# Interface changes in a minibinder against a RelE/ParE family toxin

The target is a type II toxin-antitoxin system RelE/ParE family toxin from the Microgenomates group: MKLEIDKRVLNFLKKIPLKDSTKALSYIELFEKYQFNLDARYLKKVSGPVWELRPGRIRLYLLVKSPRQIVIYAIIKKSQKITKADLKTIQSRLSEYL

The starting design is a 71-residue minibinder: QKLVTLDEAIKIFAEHERKARLAYAKKNGFDLDKDIPEKTLREMIAELIVQYEKENGKKPSPEEFLALLAQ

Predicted complex (target, then binder):
């Protein structure tokens, strides 16, 4: 399976501090290499085909549905819980690719 | 809607990092012509990971992998 990144995520990563974007990209590389052989420090299931990578203060949302793996959304974590607005954006982007 | 591959993203971010370093050097009066590597940092790290696997017969741990990427 080949890992792809939504250009809106790429643009987000270009706008945040380089330290944060570098770590986020490293976690995407980690997922490509290790897939689901990652514990909850790195990778957690959200719901359905959606997974969360956890690089520092950044959260990346990944659609995994064979044969596709797509990083669909990214945020700076502001609280322990994902907001309803973020969940709505994730669902909207999920429907673009399903 | 448009997608990039991870390989494409790595190249874009290598160039993004290079531009940031050049902008910093220009702002601070440094000469980077001699200090700009031909290979990106990501390319050099990928080579290190391949060598690690050859020498050790196994993948680095997730922690080791991230530590290599953080160089």
């Amino acid at each position: 399976m080949k890992l792809e990144i939504d250009k809106r995520v790429l643009n987000f990563l270009k706008k945040i501090p380089l330290k944060d974007s570098t770590k986020a990209l490293s976690y995407i590389e980690l997922f490509e290499k290790y897939q689901f052989n990652l514990d909850a420090r790195y990778l957690k299931k959200v719901s359905g085909p959606v997974w969360e990578l956890r690089p520092g203060r950044i959260r990346l949302y990944l659609l995994v549905k064979s044969p596709r793996q797509i990083v669909i959304y990214a945020i700076i974590k502001k609280s322990q819980k994902i907001t309803k607005a973020d969940l709505k954006t994730i669902q909207s982007r999920l429907s673009e690719y399903l | 809607q448009k997608l990039v591959t991870l390989d494409e993203a790595i190249k874009i971010f290598a160039e993004h990092e290079r531009k940031a370093r050049l902008a910093y050097a220009k702002k601070n009066g440094f000469d980077l012509d001699k200090d700009i590597p031909e290979k990106t940092l990501r390319e050099m790290i990928a080579e290190l990971i391949v060598q690690y696997e050859k020498e050790n017969g196994k993948k680095p741990s997730p922690e080791e992998f991230l530590a290599l990427l953080a160089q």

The site centers on a helical surface of the target, where nonpolar L10, L18, L25 and L30 lie among K14, T22, S26, E29, K33 and Y34. Beside it runs a target strand containing I5. The binder has three helices and an N-terminal loop, which pairs with that strand through backbone hydrogen bonds. All structures and binding outcomes here are computed rather than measured.

## The N-terminal loop and the start of helix 1

The first step is K2E/E17Y/L48Y. In the binder, K2 shares a backbone hydrogen bond with target K7, E17 in helix 1 rests against target L18, and L48 in helix 2 has no stable contact. With these changes installed, the design is predicted to be a superior binder, and all three are carried forward. E2 keeps the backbone bond and adds packing and a salt bridge with target K7. Y17 stays against target L18, while Y48 is unengaged. Replacing like charges with opposite ones plausibly helps, although no change is tested alone.

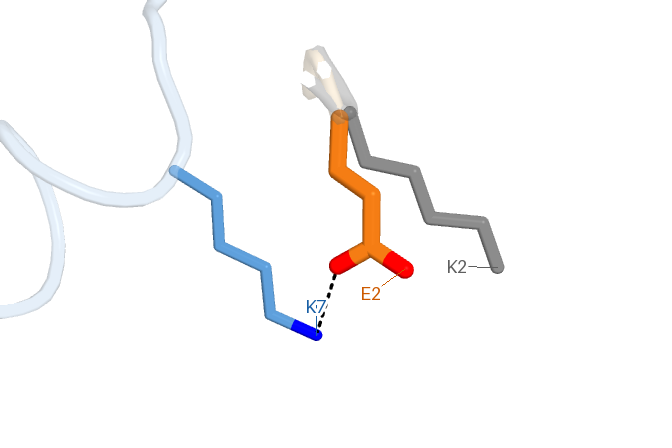
K2E beside target K7, with the old side chain in gray, the new one in orange and the target in blue. Only one of the repeated predictions is pictured each time, with dashes for its possible hydrogen bonds; the text counts only contacts that most of the models share.

L3G removes a loop side chain that lies against target E4 and Y97. Predicted binding stays about level with the best design so far, and the change is not kept. G3 only grazes the target, and E2 loses its backbone bond to target K7, but Q1 gains a hydrogen bond to target R68 and A9 meets target I5. These gains may offset the losses.

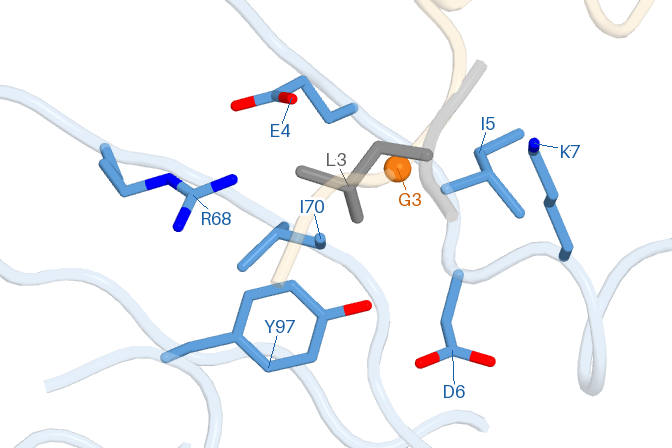
L3G near target E4, I5, D6, R68, I70 and Y97.

L6Y alters a helix 1 leucine that contacts target I28, E29 and E32 and bonds, backbone to backbone, with target L3. The calculation suggests poorer binding, so L6 stays. Y6 retains the backbone bond, packs against target L3 and hydrogen-bonds to target E29, but it leaves target E32, and binder V4 separates from target L10. The ring may be too bulky to fit without disturbing the adjacent loop.

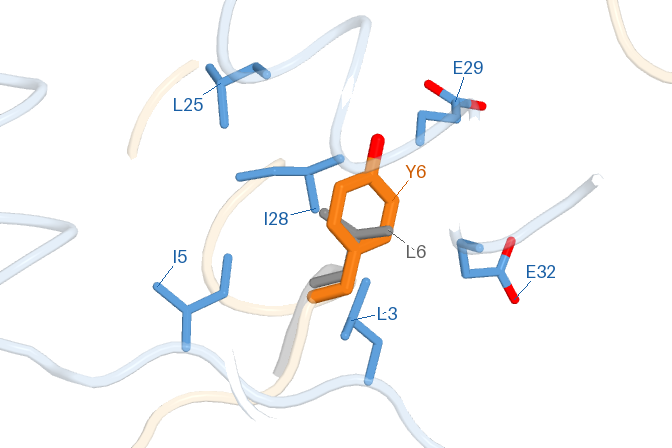
L6Y among target L3, I28, E29 and E32.

## The faces of helices 1 and 2

F13V shortens a helix 1 side chain that touches target L13, K14, S21 and L25. The resulting design is expected to be a stronger binder and becomes the best design so far. V13 reaches only target L25, and the binder shifts. H16 now packs against target K14 and bonds to its backbone, and L41 meets target T22. The losses include the L6 backbone bond and the salt bridge from R42 to target E29. A smaller residue probably lets the helices settle more favorably, even though it touches less of the target itself.

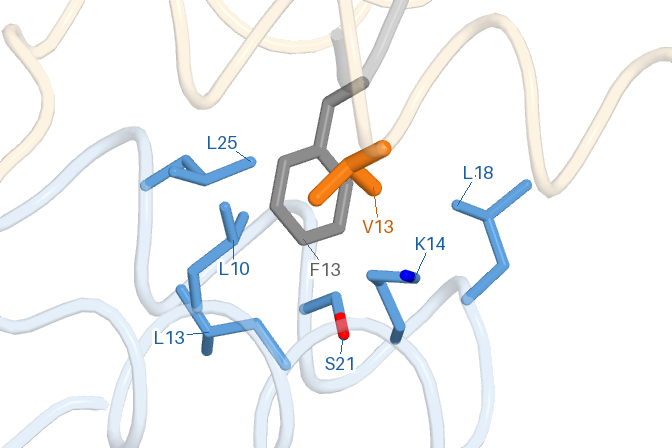
F13V facing target L13, K14, S21 and L25.

The next step is L3F/V13M/Y48R. Beforehand, binder L3 contacts target E4 and Y97, V13 contacts target L25, and Y48 now lies across target T22, K23 and S26. Modelled binding goes down, and the set is dropped. In a shifted pose, F3 touches target E4 and I70, and M13 reaches target L10, L13, K14 and L25. R48 has no lasting contact, and V4 loses its packing against target I5 and L10. Renewed bulk at position 13 or loss of the tyrosine could be responsible, but the effects cannot be separated.

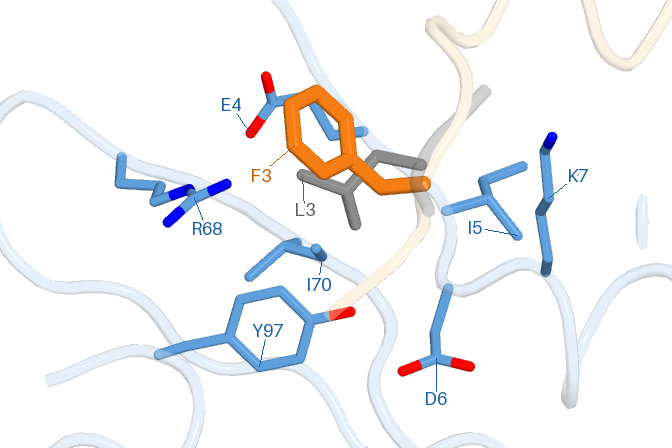
L3F near target E4, I70 and Y97.

L6D puts a carboxylate in place of the leucine lying against target I28 and E29. Modelling suggests much poorer binding, and the change is rejected. The variant cannot be placed reliably on the target. Aspartate would remove nonpolar packing and bring a negative charge close to target E29, which may explain the result.

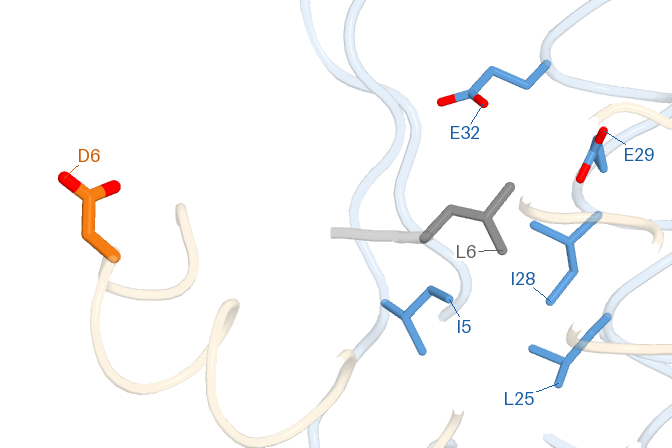
L6D overlaid on the earlier design's pose, near target I28, E29 and E32.

I45K introduces a charge in helix 2, where isoleucine contacts target L25 and S26. With lysine installed, the design is predicted to be a far inferior binder, so I45 remains. K45 forms a salt bridge with target E29, but the binder moves and Y48 comes away from target T22, K23 and S26. The new charge pair apparently cannot replace the packing along this helix.

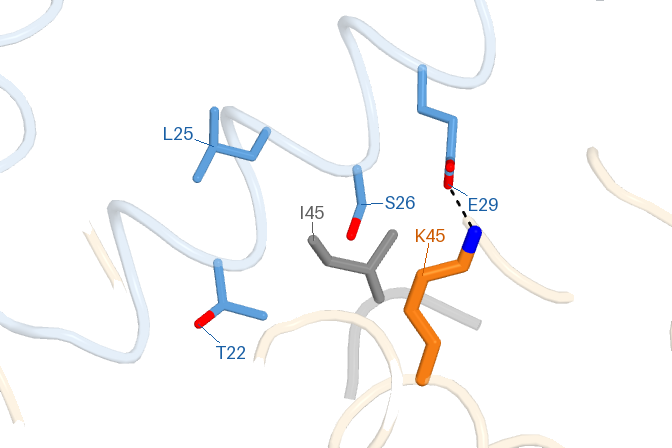
I45K beside target T22, L25, S26 and E29.

A9R lengthens a helix 1 residue that only brushes target I5, L10 and L25. Computed binding falls sharply, and A9 is retained. No dependable bound arrangement emerges. The light contacts of alanine may mark a tight, nonpolar space with no room for a long, charged side chain.

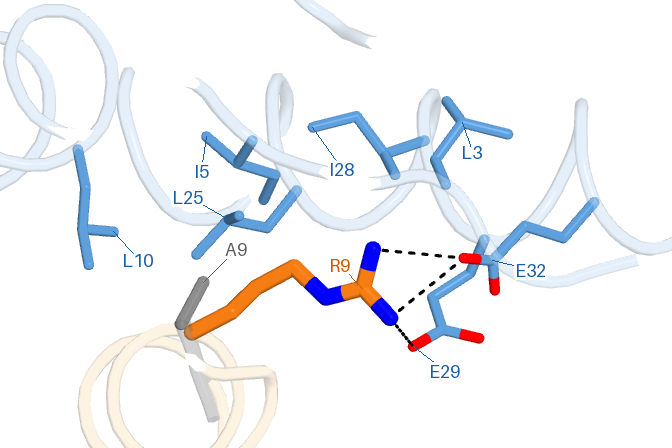
A9R among target I5, L10, L25 and I28.

I10W enlarges the neighboring binder residue, which rests on target L25. The prediction points to much weaker binding, and the change is discarded. W10 contacts target T22, L25 and S26 and hydrogen-bonds to target E29, while the pose shifts and L41 and I45 lose their packing. The indole seems to compete with the binder's own helix 2 for the same surface.

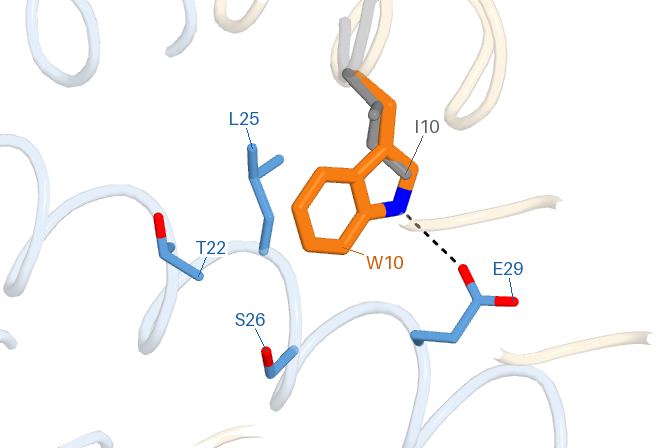
I10W beside target T22, L25, S26 and E29.

I49H changes a helix 2 residue that packs against target E29 and L30. The variant is expected to be an inferior binder and is not kept. H49 preserves that packing and adds hydrogen bonds to target E29 and the backbone of target S26, while E53 loses its packing against target Y34. The new bonds may not repay the cost of removing a polar ring from water.

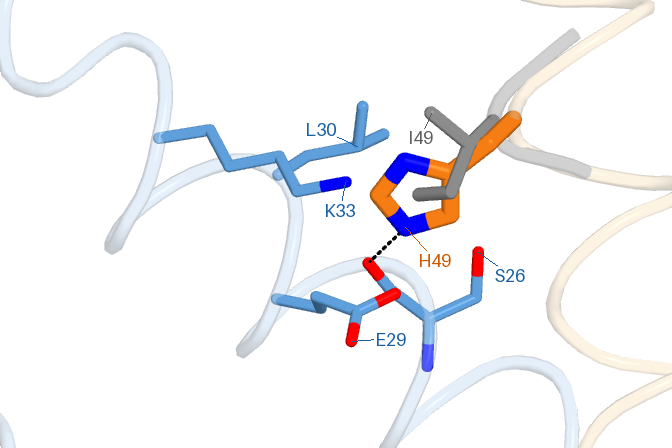
I49H near target S26, E29, L30 and K33.

## Helix 3 and the interface rim

E64H replaces a helix 3 glutamate that has no persistent contact with the target. Predicted binding goes up, and H64 is carried forward. The histidine hydrogen-bonds to target E29. Elsewhere, S61 bonds to target K33, and Y17 gains packing with target K14 and a bond to its backbone. A likely reason is that a hydrogen-bond donor suits the surroundings of target E29 better than another negative charge.

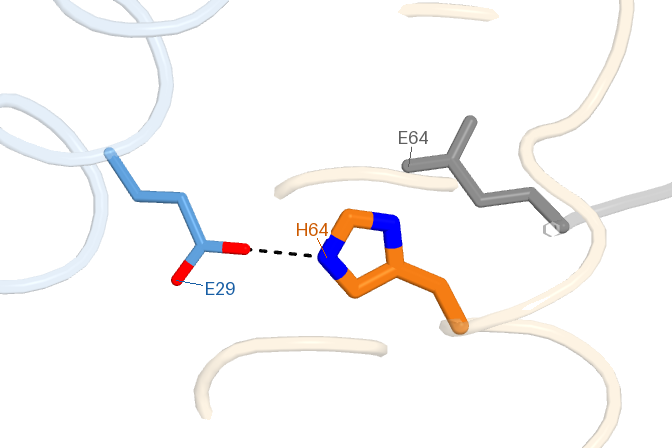
E64H beside target E29, with the old binder overlaid on the new pose.

R21L/D33S/L69K changes residues in helix 1, the following loop and helix 3, none of which consistently touches the target. The calculation suggests better binding, making this the best design so far. L21 packs against target L18, and M44 moves from that leucine to target T22. S33 and K69 remain unengaged. The new leucine pairing is the most visible explanation, though the other changes may contribute.

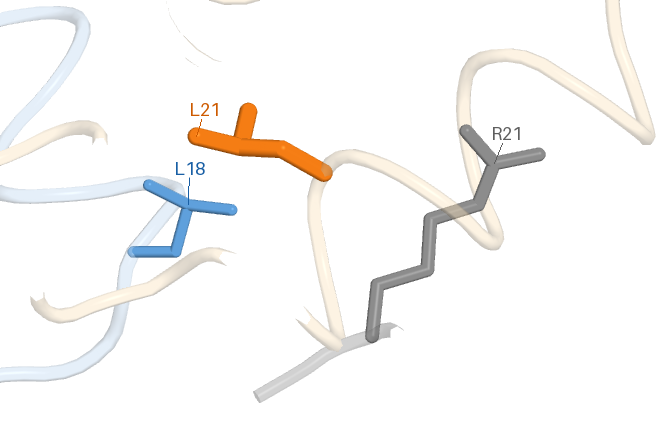
R21L beside target L18, with the old binder overlaid on the new pose.

D35F places an aromatic ring at a binder loop position with no regular target partner. With it installed, the design is predicted to be a much weaker binder, so D35 stays. F35 finds no partner either, yet packing is lost between Y17 and target K14, L21 and target L18, and I49 and target S26. Direct contacts do not explain the result; an effect on the loop's shape is possible.

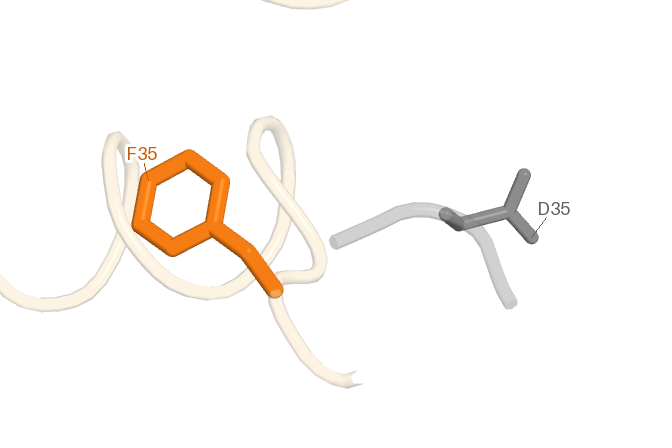
D35F, with the old binder overlaid on the new pose and no target residue close enough to draw.

## The flanks of the site and helix 2

I12E/H16Y/E53V spans both flanks. I12 touches target L10, H16 packs against target K14 and bonds to its backbone, and E53 in helix 2 forms a salt bridge with target K33 while hydrogen-bonding and packing with target Y34. Modelled binding drops steeply, and the set is rejected. E12 adds a salt bridge to target K14, but Y16 keeps only the packing and V53 disengages. Y17 also loses its bonds to the backbone of target L13 and K14. The lost polar contacts probably outweigh the new one.

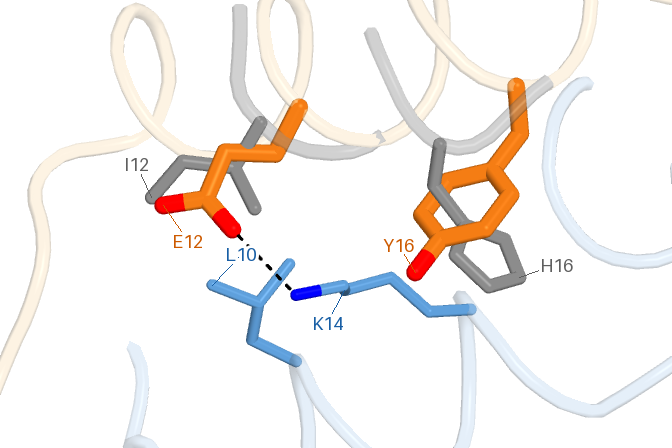
I12E and H16Y beside target L10 and K14.

Q1Y/M44V/I45W alters the N-terminus and helix 2. Q1 hydrogen-bonds to target E96 and lies against it and target Y97, M44 touches target T22, and I45 covers target L25 and S26. Modelling suggests far poorer binding, and none of the changes is kept. The binder shifts, Y1 retains only target Y97, and neither V44 nor W45 holds a contact. Together with I45K, this hints that position 45 needs a medium-sized nonpolar residue, although the tryptophan is not tested alone.

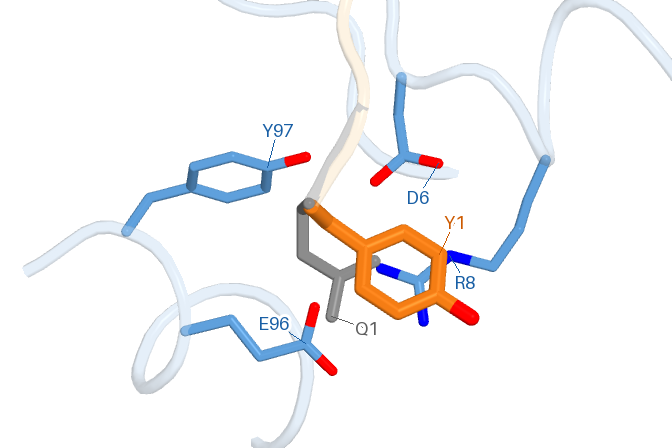
Q1Y near target D6, R8, E96 and Y97.

In A20E/E43Y/K58L, the original alanine skims target L18, the helix 2 glutamate has no stable contact, and the loop lysine rests on target Y34. The variant is expected to be a roughly equivalent binder, so the best design so far stands. E20 packs against target L18, Y43 stays unengaged, and L58 maintains the contact with target Y34. E53 loses its salt bridge to target K33, which suggests that this pairing is dispensable or compensated here.

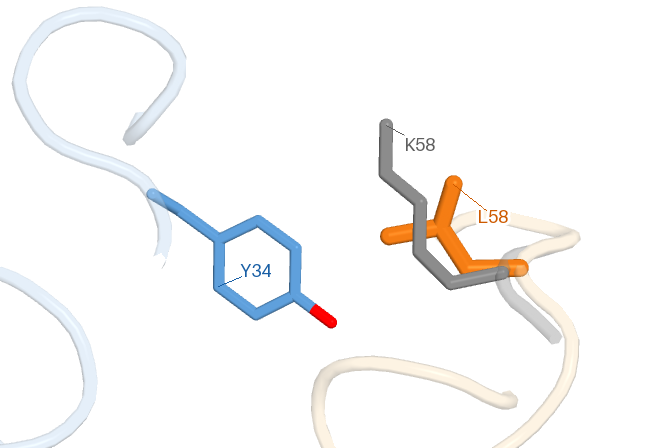
K58L beside target Y34.

E2H/A9V/E53Q changes the glutamate paired with target K7, the alanine lightly touching target I5 and L10, and the glutamate engaging target K33 and Y34. Computed binding goes down greatly, and the set is dropped. H2 keeps the backbone bond and packing but lacks the salt bridge, V9 packs against target I5 and L10, and Q53 loses hold of the target. Removal of either acid, or crowding at position 9, could account for the decline.

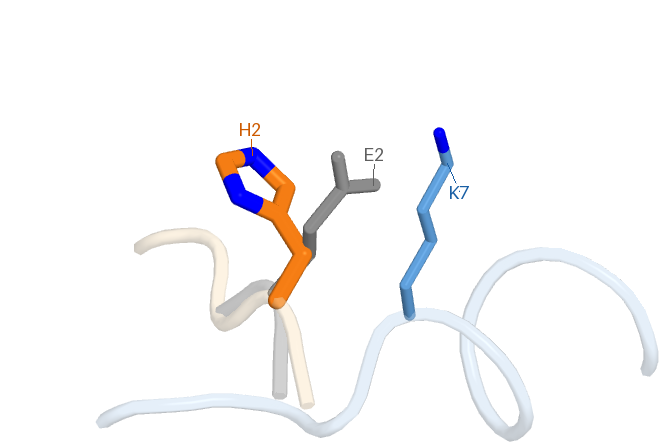
E2H beside target K7.

Y17K/E43N/Y48E replaces two binder tyrosines and the unengaged E43. Y17 bonds to the backbone of target L13, K14 and I16 and packs against target K14 and L18, while Y48 covers target T22, K23 and S26. The prediction indicates much poorer binding, and the changes are discarded. The pose is too uncertain to assign new contacts. Exchanging both aromatic surfaces for charges is a plausible cause.

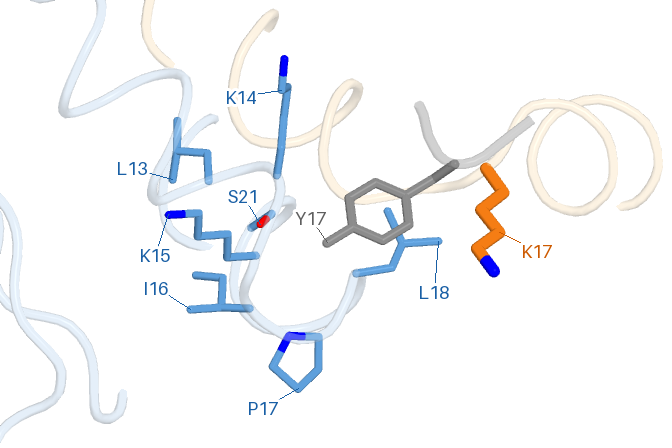
Y17K overlaid on the earlier design's pose, near target L13, K14, I16 and L18.

I10N/E53W/K58Y affects the contacts of I10 with target L25, E53 with target K33 and Y34, and K58 with target Y34. With these changes installed, the design is predicted to be a far inferior binder and is not retained. The binder is repositioned, with W53 against target K19, Y58 just reaching that lysine, and N10 only grazing target L25. Weaker central packing and added bulk near target Y34 may both contribute.

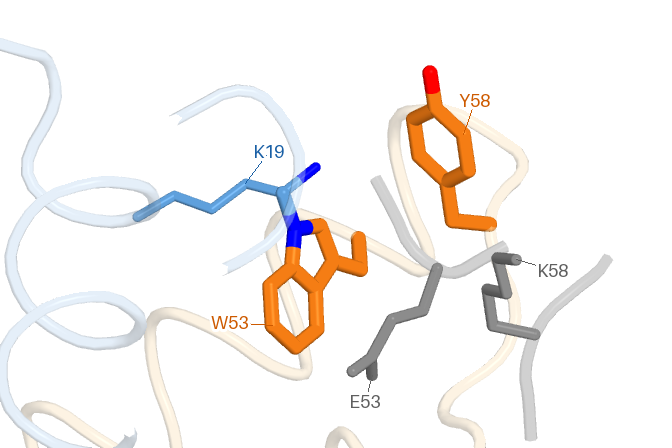
E53W and K58Y near target K19, with the old binder overlaid on the new pose.

## The complete interface

The best design overall carries K2E/F13V/E17Y/R21L/D33S/L48Y/E64H/L69K. Its interface is modelled with confidence, and it is predicted to bind far better than the starting design.

Its sequence is: QELVTLDEAIKIVAEHYRKALLAYAKKNGFDLSKDIPEKTLREMIAEYIVQYEKENGKKPSPEHFLALKAQ

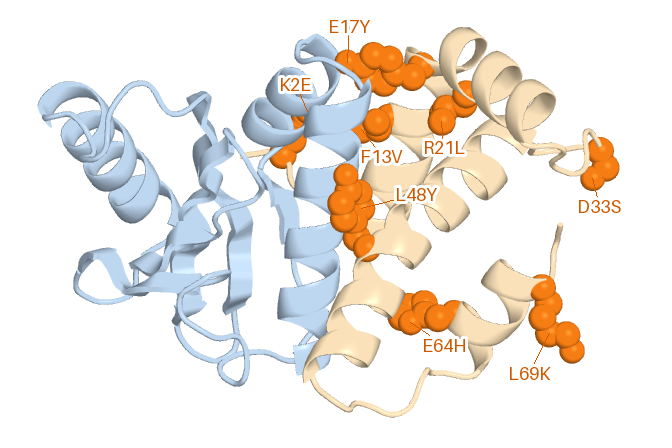
The whole final complex, with the target in pale blue, the binder in pale orange and side chains that differ from the start as orange spheres.

## What the site favors in a binder

The predictions favor an aliphatic center of modest size, with binder L6, I10, V13, I45 and I49 covering the target helix from L25 to L30. Valine is preferred to phenylalanine at position 13, and position 9 appears best kept small. Beside this center, binder E2 and V4 pair with the target backbone, and the acid at position 2 complements target K7.

Toward the edges, the favored design offers H64 as a hydrogen-bond partner for target E29. It also uses H16 and Y17 to bond to the backbone around target K14, L21 to cover target L18, Y48 to lie across target T22, K23 and S26, and E53 to engage target K33 and Y34. Support for these latter residues, and for E2, comes from combined changes and is less certain.

The predictions disfavor charged or bulky replacements in the center, even when they add a salt bridge or hydrogen bond, as well as phenylalanine at loop position 35, outside the contact surface. Above all, they favor side chains that let helices 1 and 2 rest on the target together.